# An antibody interface with a DUF4242 domain-containing protein

The target is a DUF4242 domain-containing protein from an Actinomycetes bacterium, and the sequence used here may be a single domain of it. The site in question spans helices, strands and their connecting loops. The binder is an antibody Fv, whose heavy chain (HC) and light chain (LC) are each numbered sequentially.

Target sequence: MPKFLIDRNFSKITEDELGEFAKNSKRMAIERFHDVVWHHSHVVIDPDGVVHTFCIYSAPDEARLRAHAAAFGGHQIDSIAIIAGDVDPDEIAV

Starting binder: VH: EVQLVESGGGLVQPGGSLRLSCAASGFTISDTWMHWVRQAPGKGLEWVASIFAGNDDKYYADSVKGRFTISADTSKNTAYLQMNSLRAEDTAVYYCARGWGASEMDYWGQGTLVTVSS VL: DIQMTQSPSSLSASVGDRVTITCRASQSIINALAWYQQKPGKAPKLLIYSTLYLHSGVPSRFSGSRSGTDFTLTISSLQPEDFATYYCQQTYDDPGTFGQGTKVEIK

Folding the sequences together gives this model.
């Protein structure tokens, strides 16, 4: 199953509100989007205080991931990209 | 150039049936949520049903569950609402709408009037 | 279901007035709120999504804000084309429920 990186923009929200969003996102995947698997998210705050999450998901395709992300609001999807692979520094010889 | 065109509304007796169609152009419905929202004369908006057209995920308001069926034919780029066991309180203009973000409905059709009357 | 309580049910205003419309959610919906404008005999039109983002082509005199579960649509300087009914919608969870509407009329 392909892996995707999704950039979600929440504008300015509190840590508690981000926690509530994360709960709703997880519930949605369990209840309605069994083919969308959440692996990990990074919380990033830009210099203006805007909260982003960069989330790693597995899904059959981008349209199915967008359907999961679109099933509830409170954010803007800035981008979705397929993860083509990883580069691990420990595997790079010098 | 996104357009949604509803059809199939009309006058029907209580207990009767109607099938509404929503023909989409300017986008592919298989990648979107499609919604039906109704508005009784002089009243507010009421969500009726939603489908993710690409995989047949469907959701209904409690007031129509068991009586209405939402569906999509992606080969015709068209969504449908089959309305059975119609009641007087189902009288409304029925809009179809596209959802791109979370449930927000960025494009709407013109609506089709359904009148349920003896 | 998440209930949206919209107020006022109607208001009268003059061209150039600052108008505010309030929508309260029955529970936390974070920023998951949309605003729609509807003119008589027409379909609704999306104005604002996720509390504060203007939909394409919407004039900058429209803005949205939130304090807790209270959401506000503001029209900074009312124009003749803004006389309409406005609806909020929670977009947090299914079913995406609407407020009852606020009619903005000419004074």
């Amino acid at each position: 199953m392909p892996k995707f990186l999704i950039d979600r923009n929440f504008s300015k929200i509190t840590e508690d509100e981000l926690g509530e969003f994360a709960k709703n996102s997880k519930r949605m995947a369990i209840e309605r989007f069994h083919d969308v698997v959440w692996h990990h998210s990074h919380v990033v705050i830009d210099p203006d205080g805007v909260v982003h999450t960069f989330c790693i998901y597995s899904a059959p395709d981008e349209a199915r991931l967008r359907a999961h992300a679109a099933a509830f609001g409170g954010h803007q999807i800035d981008s979705i990209a397929i993860i083509a692979g990883d580069v691990d520094p420990d595997e790079i010889a010098v | 150039e996104v357009q949604l065109v509803e059809s199939g509304g009309g006058l029907v007796q209580p207990g009767g049936s109607l099938r509404l169609s929503c023909a989409a152009s300017g986008f592919t419905i298989s990648d979107t949520w499609m919604h039906w929202v109704r508005q009784a004369p002089g009243k507010g908006l009421e969500w009726v049903a939603s489908i993710f057209a690409g995989n047949d995920d469907k959701y209904y308001a409690d007031s129509v569950k068991g009586r209405f069926t939402i569906s999509a034919d992606t080969s015709k780029n068209t969504a449908y609402l089959q309305m059975n066991s119609l009641r007087a309180e189902d009288t409304a203009v029925y809009y179809c709408a596209r959802g791109w973000g979370a449930s927000e409905m960025d494009y709407w059709g013109q609506g089709t009037l359904v009148t349920v009357s003896s | 279901d998440i209930q949206m309580t919209q107020s006022p049910s109607s208001l009268s205003a003059s061209v150039g007035d600052r108008v505010t419309i309030t929508c309260r959610a029955s529970q936390s919906i974070i920023n998951a709120l949309a605003w729609y404008q509807q003119k008589p005999g027409k379909a609704p039109k999306l104005l604002i999504y996720s509390t504060l983002y203007l939909h394409s082509g919407v004039p900058s005199r429209f803005s949205g804000s939130r304090s807790g579960t209270d959401f506000t649509l503001t029209i900074s300087s009312l124009q003749p084309e803004d006389f309409a009914t406005y609806y909020c919608q929670q977009t947090y969870d299914d079913p995406g429920t609407f407020g009852q509407g606020t009619k903005v009329e000419i004074k």

All structures and binding outcomes described here are computed predictions, not experimental measurements. Each round alters the current lead, the best design up to that point, and is judged against it. The first lead is the starting binder, which the modelling cannot place reliably on the target.

## Loops of the heavy and light chains

Round 1 changes HC aspartate 57 to serine in CDR-H2 and LC serine 50 to asparagine in CDR-L2. The variant is predicted to bind more weakly than the current lead. It loses a negative charge and enlarges a polar side chain, but neither design has a dependable placement, so no contact can be blamed.

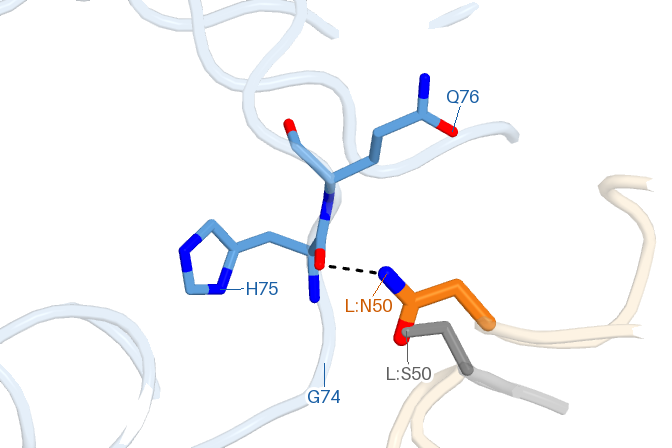
LC serine 50 to asparagine near target Gly74, His75 and Gln76, with the old side chain gray, the new one orange and target residues blue. In every panel, a dashed line is a polar contact in that particular model; a bond that most other predictions lack is treated as absent in the text.

Round 2 combines HC aspartate 57 to glutamate with HC glycine 101 to lysine in CDR-H3. Engineered into the lead, the pair loosens predicted binding. One change lengthens an acid and the other adds a long, positive side chain, and their effects cannot be separated.

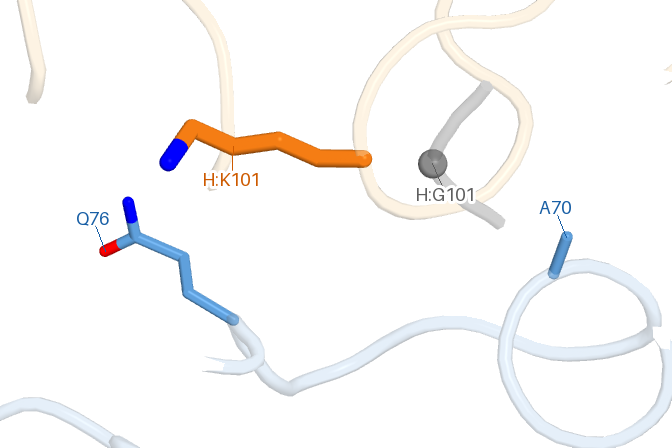
HC glycine 101 to lysine, with target Ala70 and Gln76.

Round 3 changes LC isoleucine 30 to leucine in CDR-L1, and the modelled interface is plausibly less stable. The side chain keeps its size and hydrophobicity while its branch point moves. The binding geometry remains too uncertain to say why that matters.

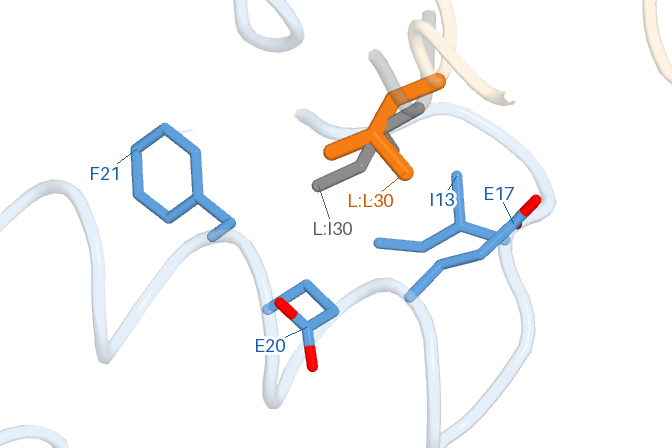
LC isoleucine 30 to leucine, with target Ile13, Glu17, Glu20 and Phe21.

Round 4 changes LC tyrosine 53 to phenylalanine in CDR-L2, and the expected result is a loss of binding. The ring stays and its hydroxyl goes, but there are no trustworthy contacts to compare.

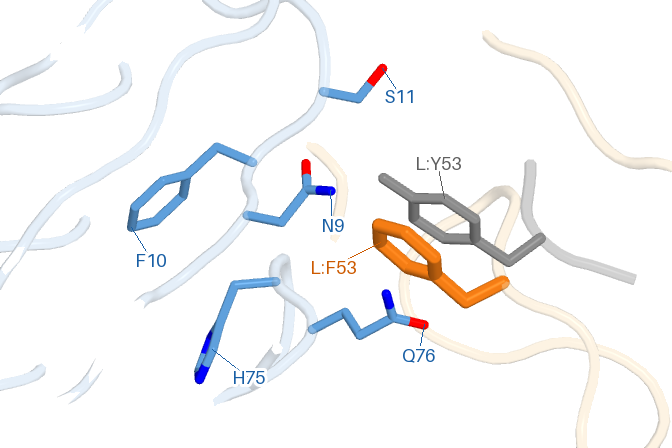
LC tyrosine 53 to phenylalanine, with target Asn9, Ser11 and Gln76.

In round 5, the HC glycine 101 to aspartate variant is expected to bind less well than the lead. CDR-H3 gains a charge and gives up some backbone freedom, without the antibody settling on a site.

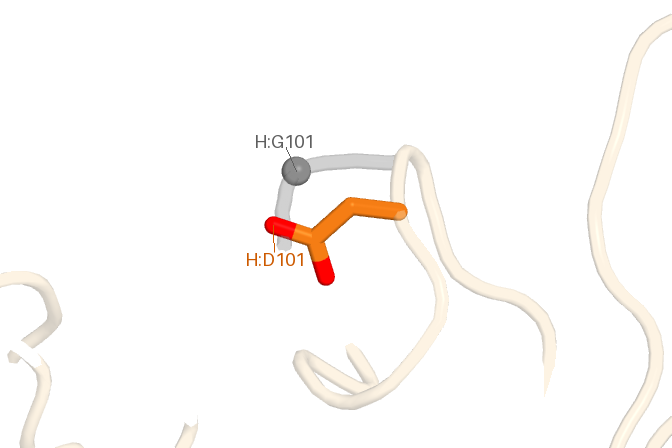
HC glycine 101 to aspartate, with the old binder laid onto the new pose and no target residue near enough to draw.

Round 6 changes HC tyrosine 59 to arginine in CDR-H2, which loosens computed binding. A flexible cation replaces an aromatic ring, and again no reliable contacts explain the result.

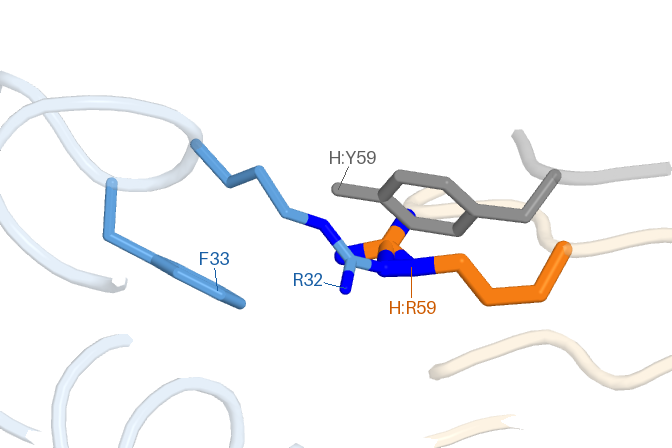
HC tyrosine 59 to arginine, with target Arg32 and Phe33.

## CDR-L1, CDR-L2 and CDR-L3

After LC alanine 32 to phenylalanine in round 7, the predicted interface is plausibly less stable. This adds considerable bulk to CDR-L1, though the placement is too doubtful to show a clash. The starting binder remains the lead.

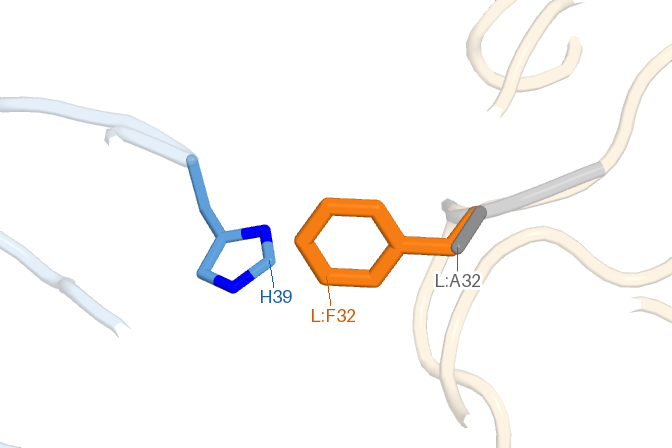
LC alanine 32 to phenylalanine near target His39, with the old binder laid onto the new pose.

Round 8 changes LC leucine 52 to proline in CDR-L2, and the predicted result is an improvement in binding. The antibody now takes up a credible position, in which Pro52 only grazes target Ser11. So light a touch hardly explains the gain. Proline restricts the backbone, and it may hold the loop in a shape that suits the target. This variant becomes the lead.

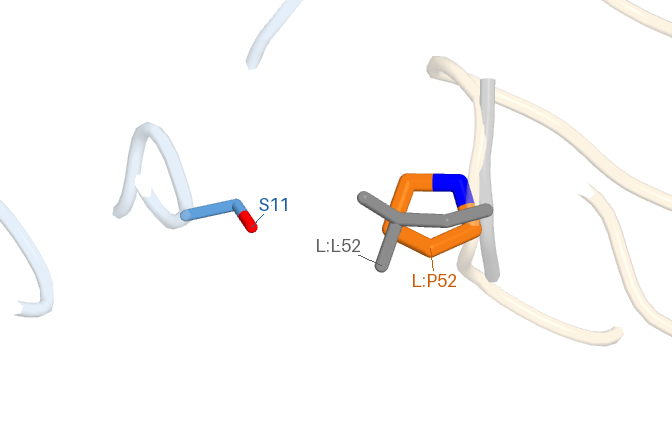
LC leucine 52 to proline, with target Ser11.

Round 9 pairs LC isoleucine 30 to methionine with LC tyrosine 92 to arginine in CDR-L3. The variant is predicted to bind far more weakly than the lead. In the lead, Ile30 rests against Glu17, Glu20 and Phe21 of a target helix, while Tyr92 hydrogen-bonds to target Asn24. The variant can no longer be placed with confidence. Both changes bring longer, more flexible side chains to this helix, and either or both may spoil the fit.

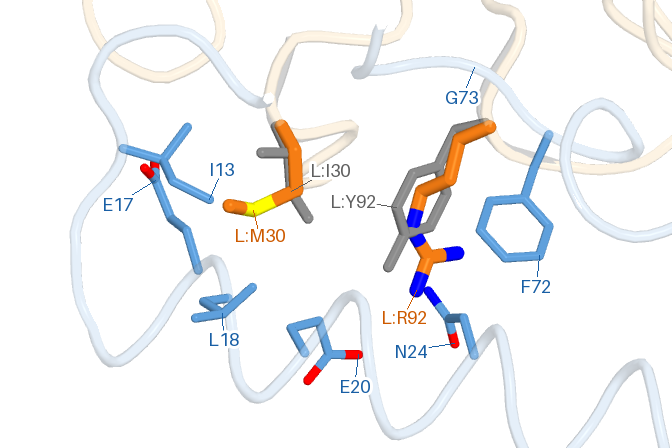
LC isoleucine 30 to methionine and tyrosine 92 to arginine, laid onto the earlier design's pose, with target Glu17, Glu20 and Asn24.

Round 10 returns to LC tyrosine 53 to phenylalanine. Engineered into the current lead, it tightens predicted binding. Tyr53 hydrogen-bonds to target Asn9 and the backbone of target Ser11, and lies against target Gln76. Phe53 gives up those bonds and instead nestles against the target's Asn9, His75 and Gln76. The ring may sit better without a hydroxyl to accommodate. The same change fares worse in round 4, so its value apparently depends on Pro52. It is carried forward.

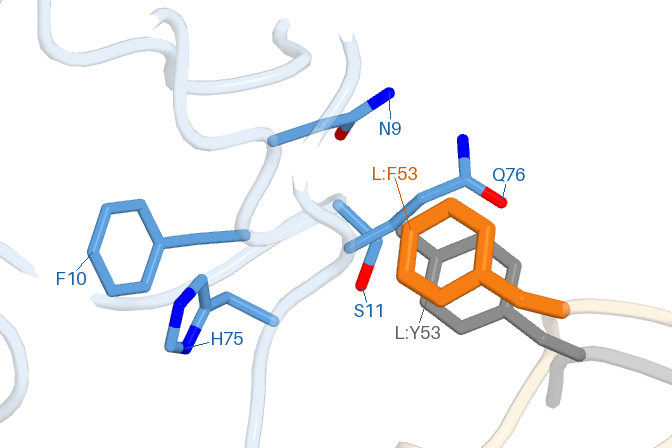
LC tyrosine 53 to phenylalanine, with target Asn9, Ser11, His75 and Gln76.

## CDR-H3 and CDR-L3

After HC glycine 101 to histidine in round 11, the modelled interface is plausibly about as stable as before. Gly101 just brushes target Ala70 and Ala71, and His101 just brushes target Ala70 and His75. The ring seems to find room but no useful partner, and the lead keeps its glycine.

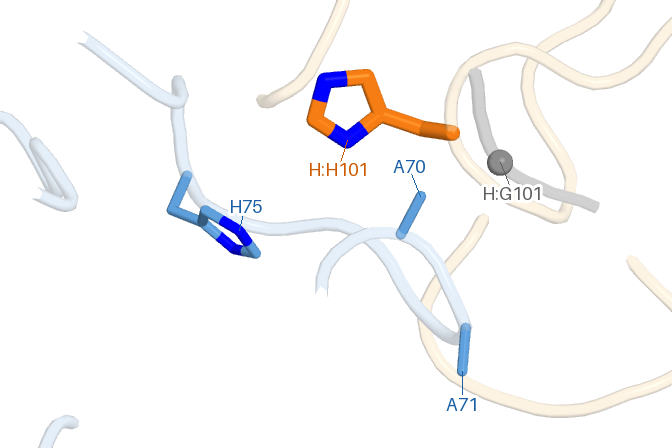
HC glycine 101 to histidine, with target Ala70, Ala71 and His75.

Round 12 combines HC glycine 101 to aspartate with LC glycine 96 to lysine in CDR-L3, and the expected result is improved binding. Where glycine makes only glancing contact, Asp101 lies against target Arg66 and forms a salt bridge with it. LC Gly96 has no steady partner, whereas Lys96 hydrogen-bonds to the backbone of target Ala71. HC Trp33 also comes to rest on target Phe33 and Ala67, bonding to the latter's backbone, while LC Phe53 leaves target His75.

Both new side chains suit their partners, an acid meeting arginine and an amine meeting backbone, so neither can take sole credit. Asp101 alone is unfavorable in the starting binder in round 5, which suggests that it needs some of the LC changes. Both changes join the lead.

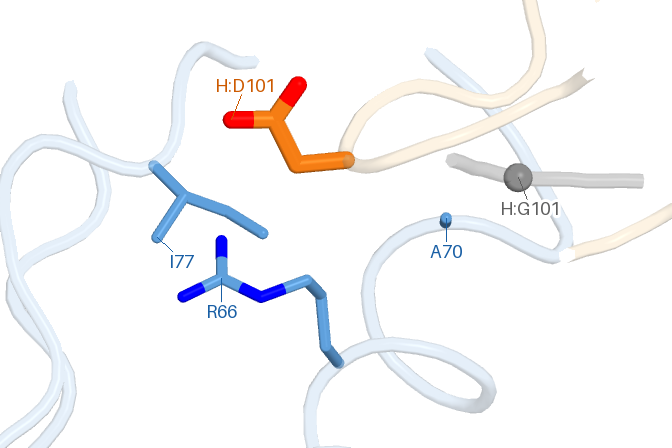
HC glycine 101 to aspartate, with target Arg66, Ala70 and Ile77 and the old binder laid onto the new pose.

## CDR-L1, CDR-H1 and CDR-L2

In round 13, the LC isoleucine 30 to valine variant is predicted to bind on par with the lead. The shorter side chain only skims the target's Ile13, Glu17, Glu20 and Phe21, where isoleucine presses against the last three. Meanwhile LC Ser28 hydrogen-bonds to target Glu20, LC Tyr92 bonds to that residue's backbone, and LC Asp93 forms a salt bridge with target Arg27. These gains may offset the looser packing. Ile30 stays.

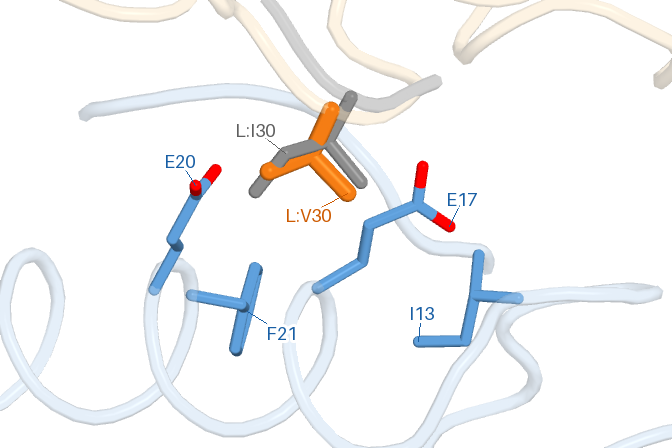
LC isoleucine 30 to valine, with target Ile13, Glu17, Glu20 and Phe21.

Round 14 changes HC aspartate 31 to asparagine in CDR-H1, which loosens predicted binding. Both side chains sit against target Ala63, but HC Asp101 loses its packing with target Arg66. Since this target helix carries Arg64 and Arg66, removing a nearby negative charge may weaken the attraction. The change is dropped.

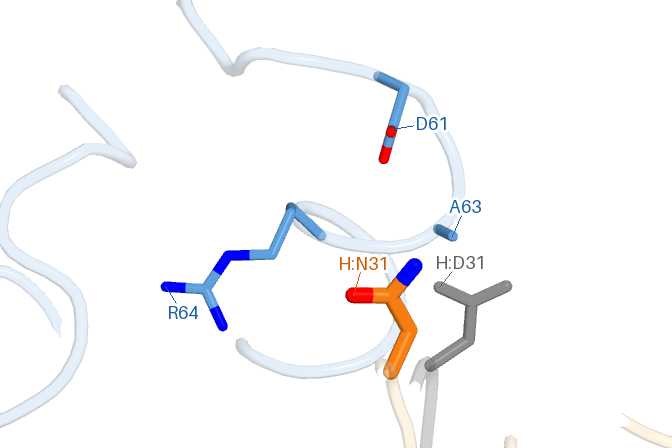
HC aspartate 31 to asparagine, with target Asp61, Ala63 and Arg64 and the old binder laid onto the new pose.

After LC phenylalanine 53 to tryptophan in round 15, the computed interface is plausibly less stable. Trp53 keeps phenylalanine's contacts with the target's Asn9, Ser11 and Gln76 and also reaches Phe10 and His75. However, LC Asn31 loses its hydrogen bond to target Ser11, and LC Pro52 no longer rests on that serine. The larger ring probably gains contact by displacing its neighbors, and Phe53 is retained.

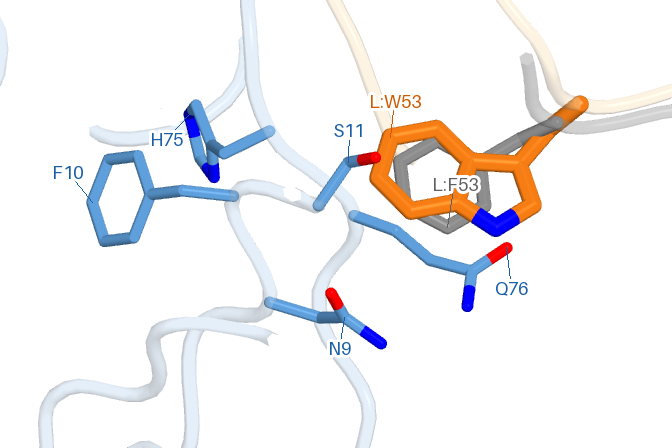
LC phenylalanine 53 to tryptophan, with target Asn9, Phe10, Ser11, His75 and Gln76.

## The whole interface

The best design is that of round 12, carrying LC Pro52, Phe53 and Lys96 and HC Asp101. It is predicted to bind far better than the starting binder, although its modelled interface is only moderately certain.

Final binder: VH: EVQLVESGGGLVQPGGSLRLSCAASGFTISDTWMHWVRQAPGKGLEWVASIFAGNDDKYYADSVKGRFTISADTSKNTAYLQMNSLRAEDTAVYYCARGWDASEMDYWGQGTLVTVSS VL: DIQMTQSPSSLSASVGDRVTITCRASQSIINALAWYQQKPGKAPKLLIYSTPFLHSGVPSRFSGSRSGTDFTLTISSLQPEDFATYYCQQTYDDPKTFGQGTKVEIK

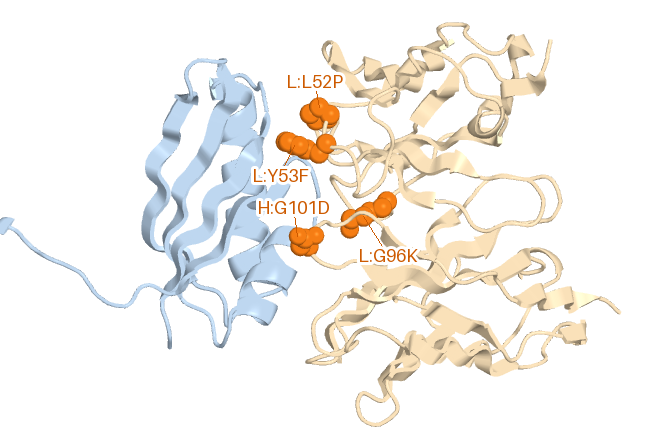
The final complex, with the target pale blue, the binder pale orange and side chains that differ from the start as orange spheres.

Around target Asn9, Ser11 and Gln76, the predictions favor proline at LC 52 with phenylalanine at LC 53. Against the target helix bearing Glu17 to Phe21, they favor isoleucine at LC 30, with valine tolerated, perhaps because both branch close to the backbone. Along the target's Ala63 to Ala71, they favor aspartate at HC 31, and aspartate at HC 101 together with lysine at LC 96.

Other modelled contacts complete the interface, though their individual worth is not established. HC Trp33, Phe52 and Trp100 lay aromatic rings against that second helix. LC Asn31, Ser50 and Thr91 and HC Ser103 hydrogen-bond to the target backbone at Phe10, Ala70 and Gly73 to His75. HC Asp57, LC Asp94 and LC Arg66 form salt bridges with target Arg64, Arg32 and Glu17, respectively.

The predictions argue against tryptophan at LC 53, asparagine at HC 31, and methionine at LC 30 combined with arginine at LC 92. Overall they favor complementary charges and side chains that fit without disturbing their neighbors' contacts.